# Sequence Edits and Predicted Binding at a Nanobody–Carrier Domain Interface

The target is a carrier domain-containing protein from Myxococcota, possibly one domain of a longer chain. Residues are numbered sequentially along each chain as shown.

Target sequence: MDRTKLLVFFHAEASEIAERDLGHATEDTLIADLGLDSLSVLELVGSLERELALELPTEALDGVETIGQLFDVIEARAPHARAS

Starting nanobody sequence: QVQLVESGGGLVQAGGSLRLSCAASGLTYSPWAMGWFRQAPGKEREFVAAIALFNVTEYADSVKGRFTISRDNSKNTQYLQMNSLKPEDTAVYYCAALVSRTGRSPGEYDYWGQGTQVTVSS

Folding the sequences together gives this model.
């Protein structure tokens, strides 16, 4: 899984859910700083699960704060998943 | 079975502070989100605050800067710190948790507490 492609995909999905361009984001960006509300975060996680064909349960996401940390969890759970 | 129990409500003078707690039991994992809602007599229940995964927080405009939501990851307990309280904050405060992603309407909370009364006197 290519982290650069994953970042582009994440940004596009998050921007679509927020209905605005979220500006620049890197793997060091705190997800909480993206301006998503609490319910949009759920929608984003669900969208990622569907696009990547994997599960992201809350126990796997505990302690995740940055985009890069989320990608670490995705990589650990999807050794054969492919980006759309 | 999931149960949410609120505590910390009471009577306080305007300008005072209260800290509400919501203890969840019967959960195997942290909820996707925890929220607080309130209902004053003769009014509809309204959103107050929520905390979700990644420490994403959201506040109603009427409480921004005065209320702070937090959670203790080790106890399945959420807190609402209410500062600079006003008579308009008088209401029954309800804790809610979102634990299911089964395809029911996103944003509907799955479990609700019975509420705790907050009364702010002038």
């Amino acid at each position: 899984m290519d982290r650069t492609k994953l970042l582009v995909f994440f940004h596009a999905e998050a921007s679509e859910i927020a209905e605005r361009d979220l500006g620049h984001a890197t793997e060091d960006t705190l997800i909480a700083d993206l301006g998503l509300d609490s319910l949009s975060v759920l929608e984003l996680v669900g969208s990622l699960e569907r696009e990547l064909a994997l599960e992201l349960p809350t126990e796997a996401l505990d302690g995740v704060e940055t985009i890069g940390q989320l990608f670490d969890v995705i990589e650990a759970r999807a050794p054969h998943a492919r980006a759309s | 079975q999931v149960q949410l129990v609120e505590s910390g409500g009471g009577l306080v003078q305007a300008g005072g502070s209260l800290r509400l707690s919501c203890a969840a039991s019967g959960l195997t994992y942290s909820p996707w989100a925890m929220g607080w809602f309130r209902q004053a007599p003769g009014k509809e229940r309204e959103f107050v605050a929520a905390i979700a995964l990644f420490n994403v927080t959201e506040y109603a405009d009427s409480v921004k800067g005065r209320f702070t939501i937090s959670r203790d990851n080790s106890k399945n307990t959420q807190y609402l710190q209410m500062n600079s309280l006003k008579p308009e904050d008088t209401a029954v405060y309800y804790c809610a948790a979102l634990v299911s992603r089964t395809g029911r309407s996103p944003g509907e909370y799955d479990y609700w507490g019975q509420g705790t009364q907050v009364t702010v006197s002038s």

All structures and all effects on binding reported here are computed from models; none has been tested by experiment.

## CDR1 and CDR2 at L42, T58 and L61

The first variant carries two edits, W to K at position 32 in CDR1 and L to W at position 53 in CDR2. In the starting design, binder W32 lies against target L42, V45 and T58, while binder L53 touches target T58 and L61. The W32K/L53W variant is predicted to bind the target worse, so neither edit is kept. In the model, K32 retains only L42. W53 takes over much of the vacated surface, contacting L42, V45, T58 and L61 and hydrogen-bonding to T58, but the salt bridge between binder R101 and target E49 disappears. A likely reason is that a charged lysine suits this largely nonpolar surface poorly, though the two edits cannot be separated.

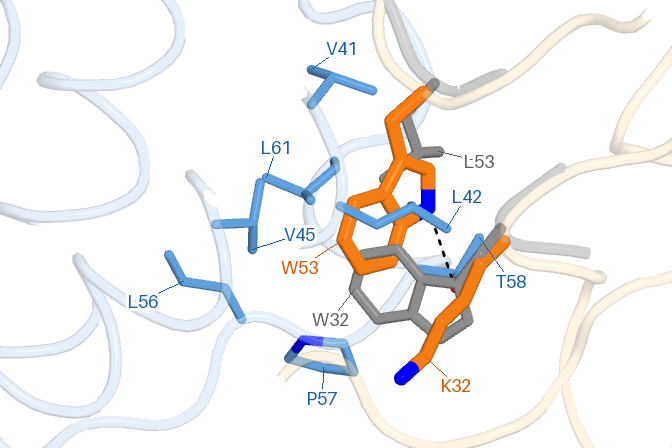
Close-up of W32K and L53W, with the old side chains in gray, the new ones in orange and target residues including L42, V45, T58 and L61 in blue. In every panel, a dashed line is a polar contact in that particular model; only those that persist from model to model count as bonds in the text.

## CDR2 at the I31, V41 and V45 patch

The next variant combines F to N at position 54 in CDR2 with G to Y at position 107 in CDR3. Binder F54 rests among five nonpolar target residues, I31, V41, V45, L61 and V64. Binder G107 makes only slight contact with target L39. On the matter of F54N/G107Y, predicted binding suffers badly, and the running best is unchanged. The model no longer gives a trustworthy placement for either new side chain, so there are no new contacts to interpret. Asparagine is polar and smaller than phenylalanine, which probably makes it a poor match for a nonpolar patch; any share owed to Y107 is unknown.

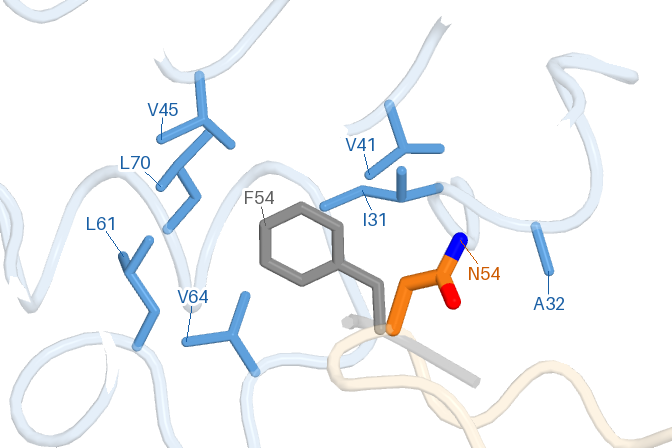
Close-up of F54N beside target residues I31, V41, V45, L61 and V64.

## CDR3 at L42, and CDR2 around S38

Two edits come together here: P to S at position 31 in CDR1 and R to Y at position 101 in CDR3. Binder P31 just reaches target T58. Binder R101 lies on target L42 and forms a salt bridge with target E49. Versus the running best, the P31S/R101Y variant is probably an equally good binder, according to the predictions, and it is not carried forward. Y101 now touches target S38, L39 and L42, and neighboring binder T102 gains contact and hydrogen bonds with S38. Against this, the S30 backbone hydrogen bond to T58 is lost, as are the W32 contact with V45 and the V56 contact with V41. These gains and losses may roughly cancel.

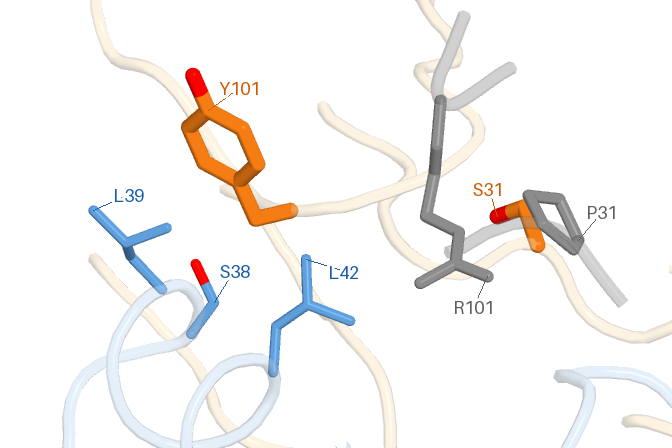
Close-up of P31S and R101Y near target residues S38, L39 and L42, with the old binder laid onto the new pose.

Position 101 is edited again, R to T, together with V to I at position 56 in CDR2. In the running best, binder V56 sits against target A32, D37 and V41, and R101 has the L42 contact and the E49 salt bridge already described. Predicted binding strength for the V56I/R101T variant seems level with that of the running best, which therefore stands. I56 keeps A32 and V41 and exchanges D37 for S38; T101 keeps L42 but not the salt bridge. Valine and isoleucine are both nonpolar and similar in shape, which plausibly explains why position 56 accepts the exchange.

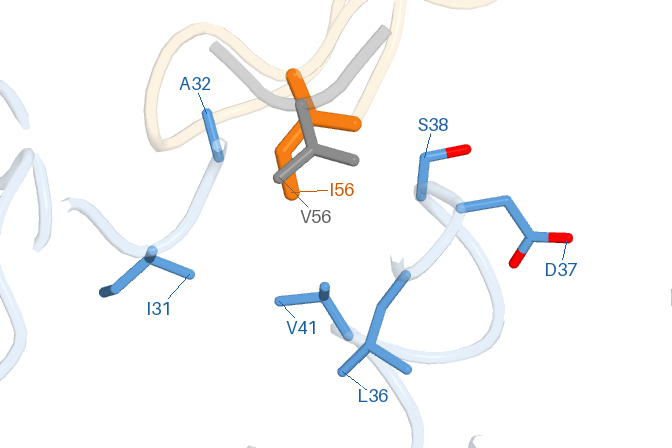
Close-up of V56I beside target residues A32, D37, S38 and V41.

A single edit follows, A to T at position 50 in CDR2. Binder A50 has no lasting contact with the target in the running best. The A50T variant is predicted to bring no gain and no loss, and the running best remains in place. T50 now grazes target S38, and binder P106 in CDR3 picks up a contact with target L39. Both changes are small, in keeping with a residue at the margin of the interface.

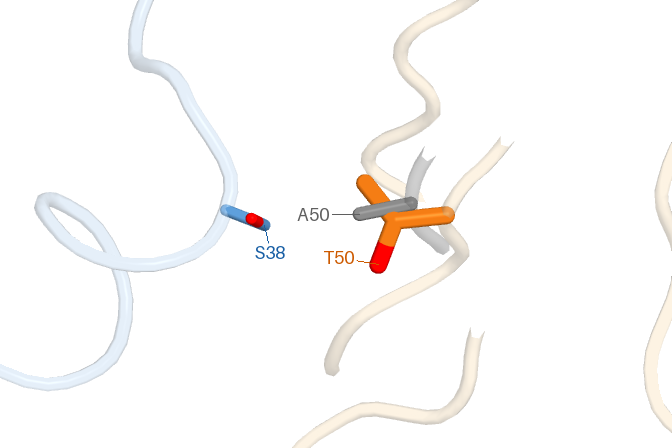
Close-up of A50T and target residue S38.

Position 56 returns with V to D. The valine's neighbors on the target are A32, D37 and V41, two of them nonpolar and one acidic. On the matter of V56D, binding is predicted to suffer, plainly though not drastically, and the edit is dropped. D56 still lies against A32 and V41, but the D37 contact goes, and binder E58 loses its hydrogen bond to the S38 side chain. The probable cause is a negative charge placed beside nonpolar residues and in the neighborhood of an aspartate.

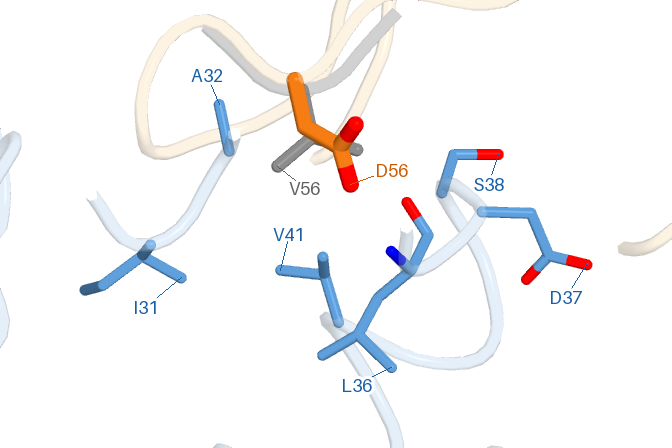
Close-up of V56D beside target residues A32, D37 and V41.

## CDR2 residue 54 and the CDR1 edge

The next variant has one edit, F to Y at position 54. This keeps the aromatic ring and adds a hydroxyl group to a side chain that lies among target I31, V41, V45, L61 and V64. Versus the running best, the F54Y variant is probably the weaker binder, and the predicted gap is large. The edit is not kept. The model offers no dependable position for Y54, so its contacts cannot be read. One inference is that the added polar group is costly where every neighbor is nonpolar.

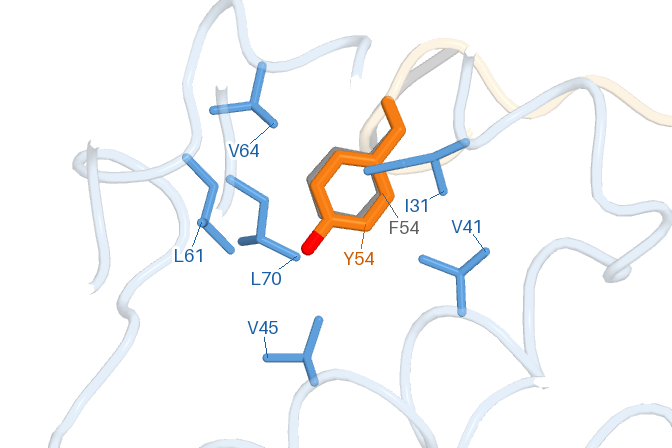
Close-up of F54Y with target residues I31, V41, V45, L61 and V64.

The same F to Y edit at position 54 is now paired with Y to W at position 29 in CDR1. Binder Y29 lies against target E59, at some remove from the nonpolar group around F54. Predicted binding strength for the Y29W/F54Y variant seems far lower than for the running best, which is retained. Once more, neither new residue settles into a position that can be relied on. Since F54Y alone has a similarly large predicted cost, the result says little about tryptophan at position 29.

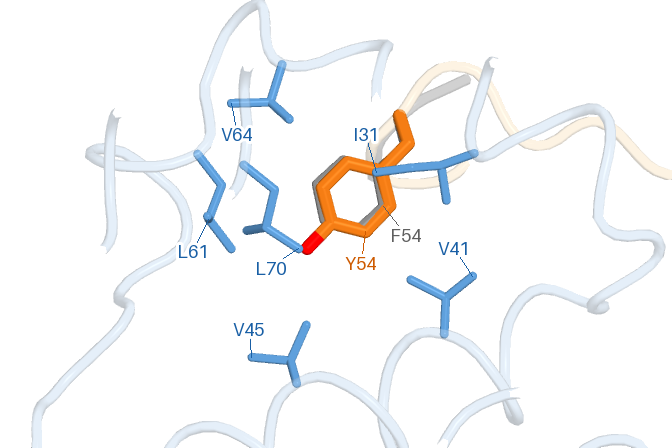
Close-up of F54Y, from the variant that also carries Y29W, with target residues I31, V41, V45, L61 and V64.

Two arginines enter together in the next variant: S to R at position 30 in CDR1 and A to R at position 52 in CDR2. Binder S30 makes a hydrogen bond to target T58 through its backbone, and binder A52 sits against target S38. The S30R/A52R variant is predicted to bind the target much worse, and the running best carries on without it. The modeled placement of both arginines is unreliable. Exchanging two small residues for two long, charged ones may demand more room than the interface has, but the model does not show which arginine matters more.

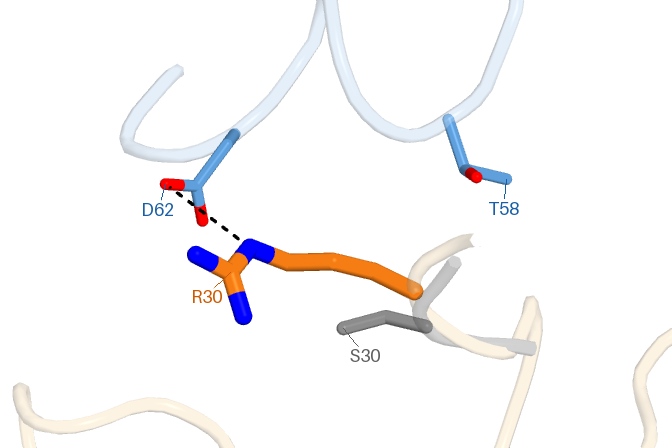
Close-up of S30R near target residues T58 and D62.

## W32 and E58 at opposite sides of CDR2

This variant pairs W to I at position 32 with E to N at position 58 in CDR2. Binder W32 covers target L42, V45 and T58. Binder E58 hydrogen-bonds to both the backbone and the side chain of target S38, although its negative charge lies close to that of target D37. On the matter of W32I/E58N, binding is predicted to be unaffected, and the running best is kept. I32 holds L42 and T58 but gives up V45, and the S30 backbone hydrogen bond to T58 is lost. N58 preserves both hydrogen bonds to S38 and touches D37 without carrying a charge. Retaining those bonds may offset what is lost in CDR1.

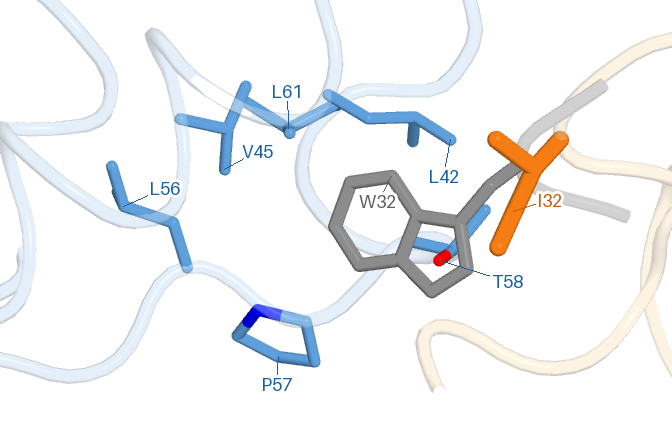
Close-up of W32I beside target residues L42, V45 and T58.

Position 56 is edited from V to K, alongside G to S at position 107. As before, V56 contacts target A32, D37 and V41, while G107 only brushes target L39. Versus the running best, the V56K/G107S variant is probably the weaker binder, with a large predicted loss, and neither edit is adopted. K56 keeps A32 alone, and S107 has no lasting contact. Lysine could in principle attract D37, yet no such contact appears. Its charge probably fits badly beside A32 and V41, with the caveat that S107 changes at the same time.

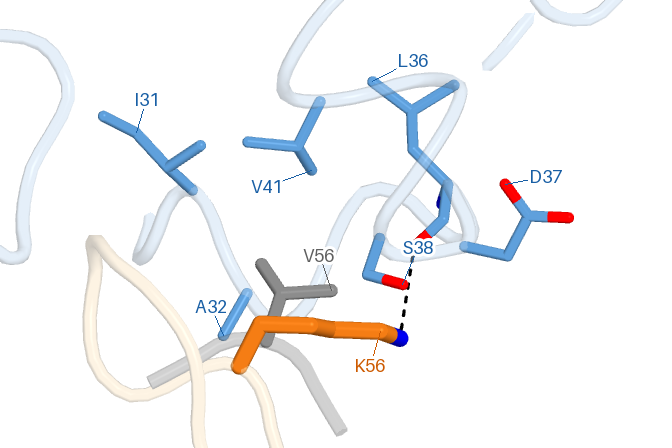
Close-up of V56K beside target residues A32, D37 and V41.

The next variant has a single edit at the CDR1 edge, Y to E at position 29. Binder Y29 lies against target E59, a negatively charged residue. Predicted binding strength for the Y29E variant seems higher than for the running best. E29 is carried forward in everything that follows. The contacts do not explain the gain: E29 places a second negative charge near E59, which would ordinarily be unfavorable, and no compensating contact is seen.

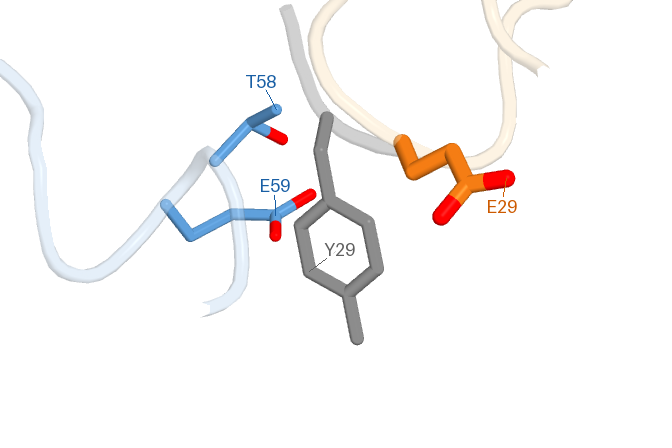
Close-up of Y29E near target residues T58 and E59.

With E29 in place, position 32 is edited from W to V. The tryptophan still covers target L42, V45 and T58. The W32V variant is predicted to be neither better nor worse than the running best, and W32 stays. V32 keeps L42 and T58 but not V45. Elsewhere, framework residue K75 forms a salt bridge with target D62 and R101 hydrogen-bonds to T58, while R101 leaves L42 and the S30 backbone hydrogen bond is lost. The new polar contacts may make up for the smaller nonpolar side chain.

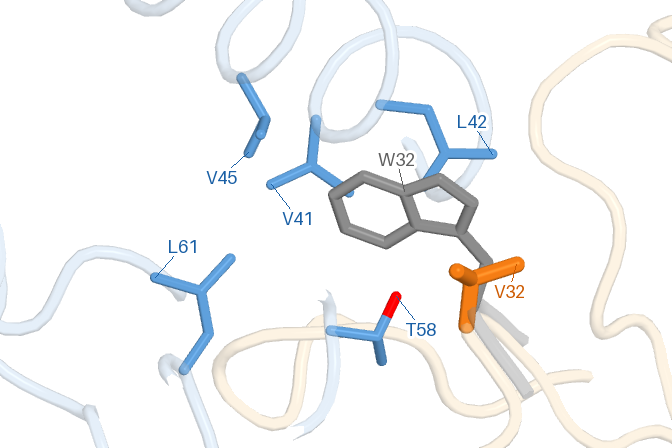
Close-up of W32V beside target residues L42, V45 and T58.

## CDR2 from S38 to E65

Two neighboring parts of CDR2 change together: N to L at position 55 and E to Q at position 58. Binder N55 hydrogen-bonds to target E65. Binder E58 keeps its two hydrogen bonds to S38 and lies against D37 despite the like charge. On the matter of N55L/E58Q, binding is predicted to hold level, and the running best is not replaced. L55 rests against E65 without the hydrogen bond. Q58 preserves both bonds to S38, which fits the idea that hydrogen-bonding ability matters more here than the glutamate's charge.

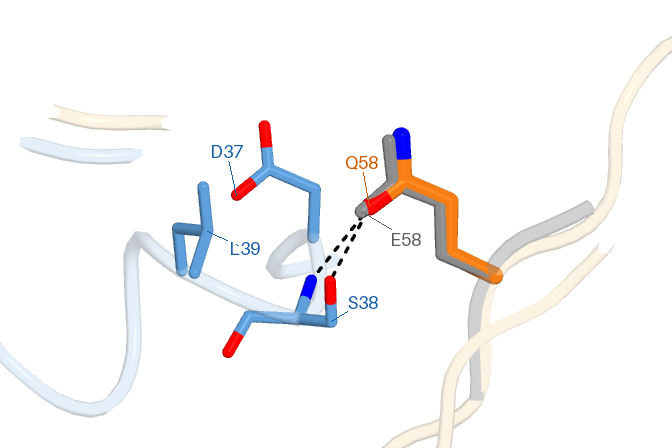
Close-up of E58Q beside target residues D37 and S38.

Position 55 is next edited alone, N to F. The asparagine's one listed interaction is its hydrogen bond to target E65. Versus the running best, the N55F variant is probably an equally good binder, so N55 is retained. F55 lies against target G63 and E65, and neighboring F54 gains a contact with target L70. The wider contact of the aromatic ring may compensate for the missing hydrogen bond.

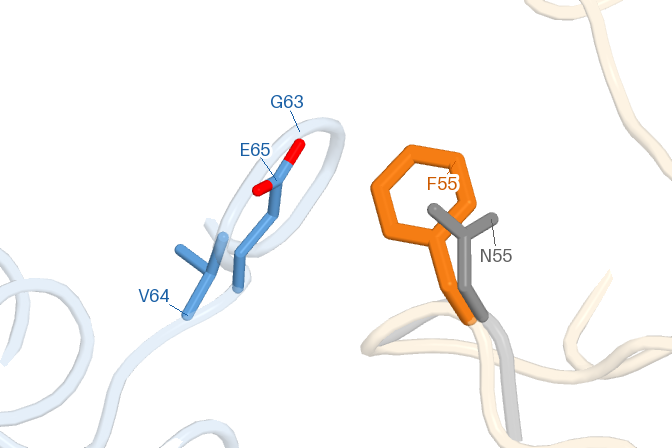
Close-up of N55F beside target residues G63 and E65.

## CDR1 at T58 to D62, and CDR3 at L42

The next variant joins S to P at position 30 with R to W at position 101. Binder S30 makes backbone hydrogen bonds to target T58 and E59, and binder R101 has its contact with target L42 and salt bridge with target E49. Predicted binding strength for the S30P/R101W variant seems higher than for the running best, and both edits are carried forward. P30 keeps the backbone hydrogen bond to T58 and lies against T58, E59 and D62. W101 retains L42 without the salt bridge. Binder L53 also reaches L42, and the backbone of binder G103 hydrogen-bonds to target R50. The added contact surface is a reasonable explanation, but the two edits cannot be credited separately.

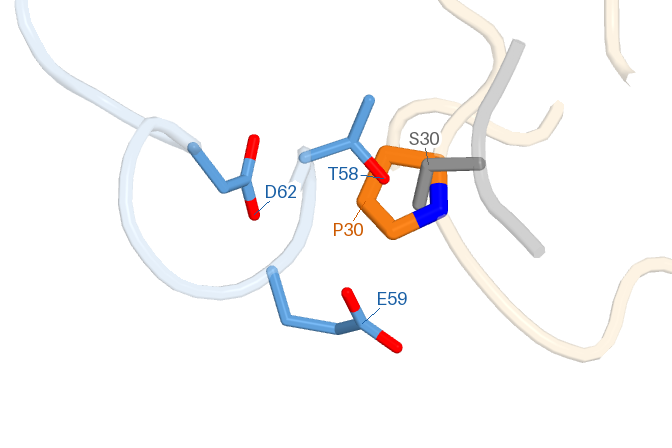
Close-up of S30P beside target residues T58, E59 and D62.

## CDR2 at positions 54 and 58

Position 54 is edited once more, F to I, exchanging an aromatic side chain for a branched aliphatic one. F54 still occupies the patch formed by target I31, V41, V45, L61 and V64. The F54I variant is predicted to bind the target much worse, and F54 is kept. I54 touches only I31 and V64. P30 loses D62 and L53 loses L42, while a new hydrogen bond from binder N73 to D62 does not appear to compensate. Isoleucine is nonpolar, so the likely shortfall is in size and shape: it covers less of the patch than the phenyl ring.

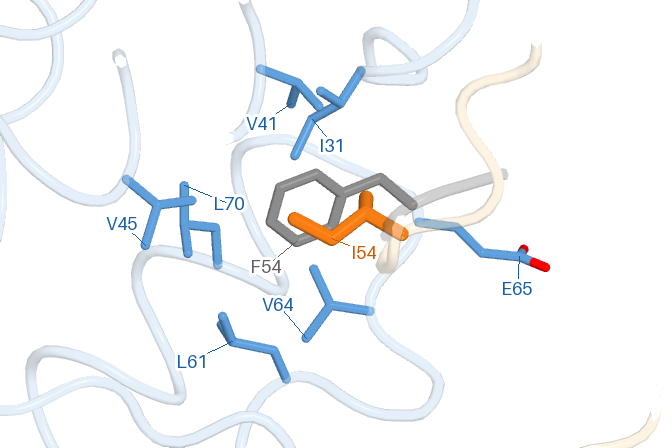
Close-up of F54I with target residues I31, V41, V45, L61 and V64.

Here E to L at position 58 comes with G to F at position 107. E58 supplies two hydrogen bonds to target S38 and lies against D37; G107 has a marginal contact with target L39. On the matter of E58L/G107F, predicted binding suffers severely, and the running best is unchanged. L58 only skims D37 and S38 and makes neither hydrogen bond, while F107 gains a fuller contact with L39. Leucine cannot hydrogen-bond through its side chain, which probably accounts for part of the loss, though a contribution from F107 cannot be excluded.

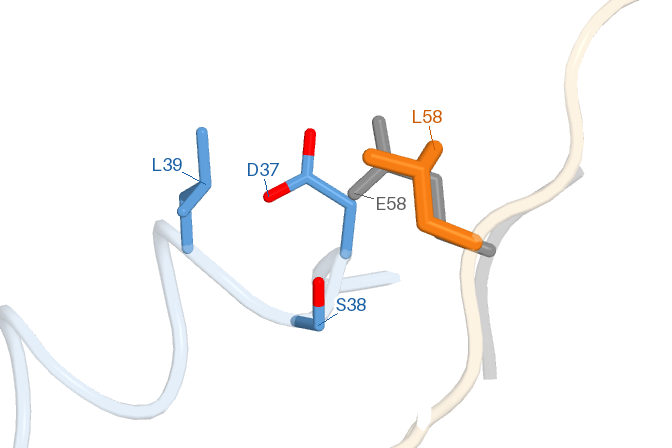
Close-up of E58L beside target residues D37 and S38.

Position 58 is then edited from E to R, with R to W at position 104 in CDR3. E58 has the same role at S38 and D37, and binder R104 makes slight contact with target R50. Versus the running best, the E58R/R104W variant is probably much the weaker binder, and neither edit is kept. R58 lies against D37, but both hydrogen bonds to S38 are gone; W104 settles against R50. Opposite charge at D37 apparently does not make up for losing S38, with the reservation that position 104 changes too.

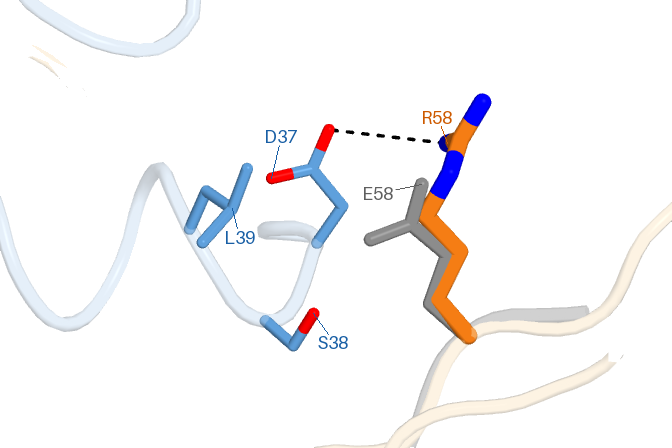
Close-up of E58R beside target residues D37 and S38.

## The final design

The final design differs from the starting one by Y29E, S30P and R101W, and its predicted binding is far stronger.

Final nanobody sequence: QVQLVESGGGLVQAGGSLRLSCAASGLTEPPWAMGWFRQAPGKEREFVAAIALFNVTEYADSVKGRFTISRDNSKNTQYLQMNSLKPEDTAVYYCAALVSWTGRSPGEYDYWGQGTQVTVSS

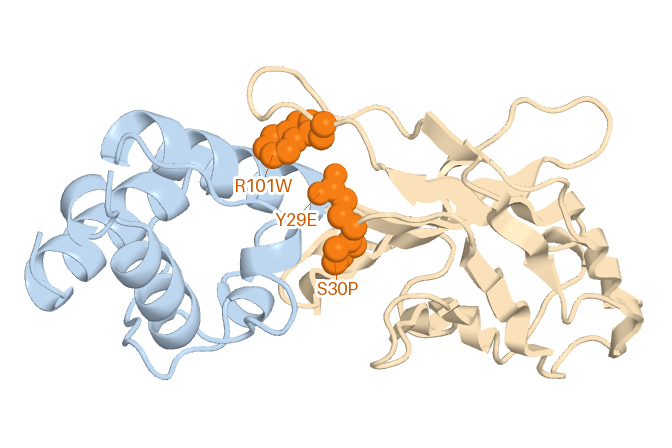
The whole final complex, with the target in pale blue, the binder in pale orange and the side chains that differ from the start as orange spheres.

## What this target wants from a binder

The predictions favor a phenylalanine at position 54, set among target I31, V41, V45, L61 and V64. Asparagine, tyrosine and isoleucine all come with large predicted losses there, so the side chain should be both fully nonpolar and aromatic. Tyrosine and isoleucine each show this as single edits.

At position 58, they favor a side chain that hydrogen-bonds to target S38. Glutamate, asparagine and glutamine all do so and hold binding level, whereas leucine and arginine lose those bonds and fare far worse. Every edit at this position arrives with another, so the pattern is suggestive, not proven.

Position 56 calls for a compact nonpolar residue against target A32 and V41. Valine and isoleucine serve; aspartate is predicted to weaken binding by itself, and lysine does so in company with another edit. Position 32 seems to need a nonpolar side chain over target L42 and T58, but not necessarily a large one, since valine matches tryptophan and isoleucine holds level in a paired variant. Lysine there belongs to a weaker pair.

Position 55 is tolerant: asparagine and phenylalanine score alike, and leucine is level in a pair. The E49 salt bridge from position 101 looks dispensable, because several variants lose it without a predicted penalty. Tryptophan at 101 and proline at 30 are favored together, with their separate shares unknown. Glutamate at 29 is favored alone, for reasons the contacts leave open.

What to avoid, on these predictions, is polarity or lost aromatic bulk at position 54, charge at position 56, and any residue at position 58 that gives up the hydrogen bonds to S38. Paired arginines at positions 30 and 52 also fare badly, though which one is at fault remains unresolved.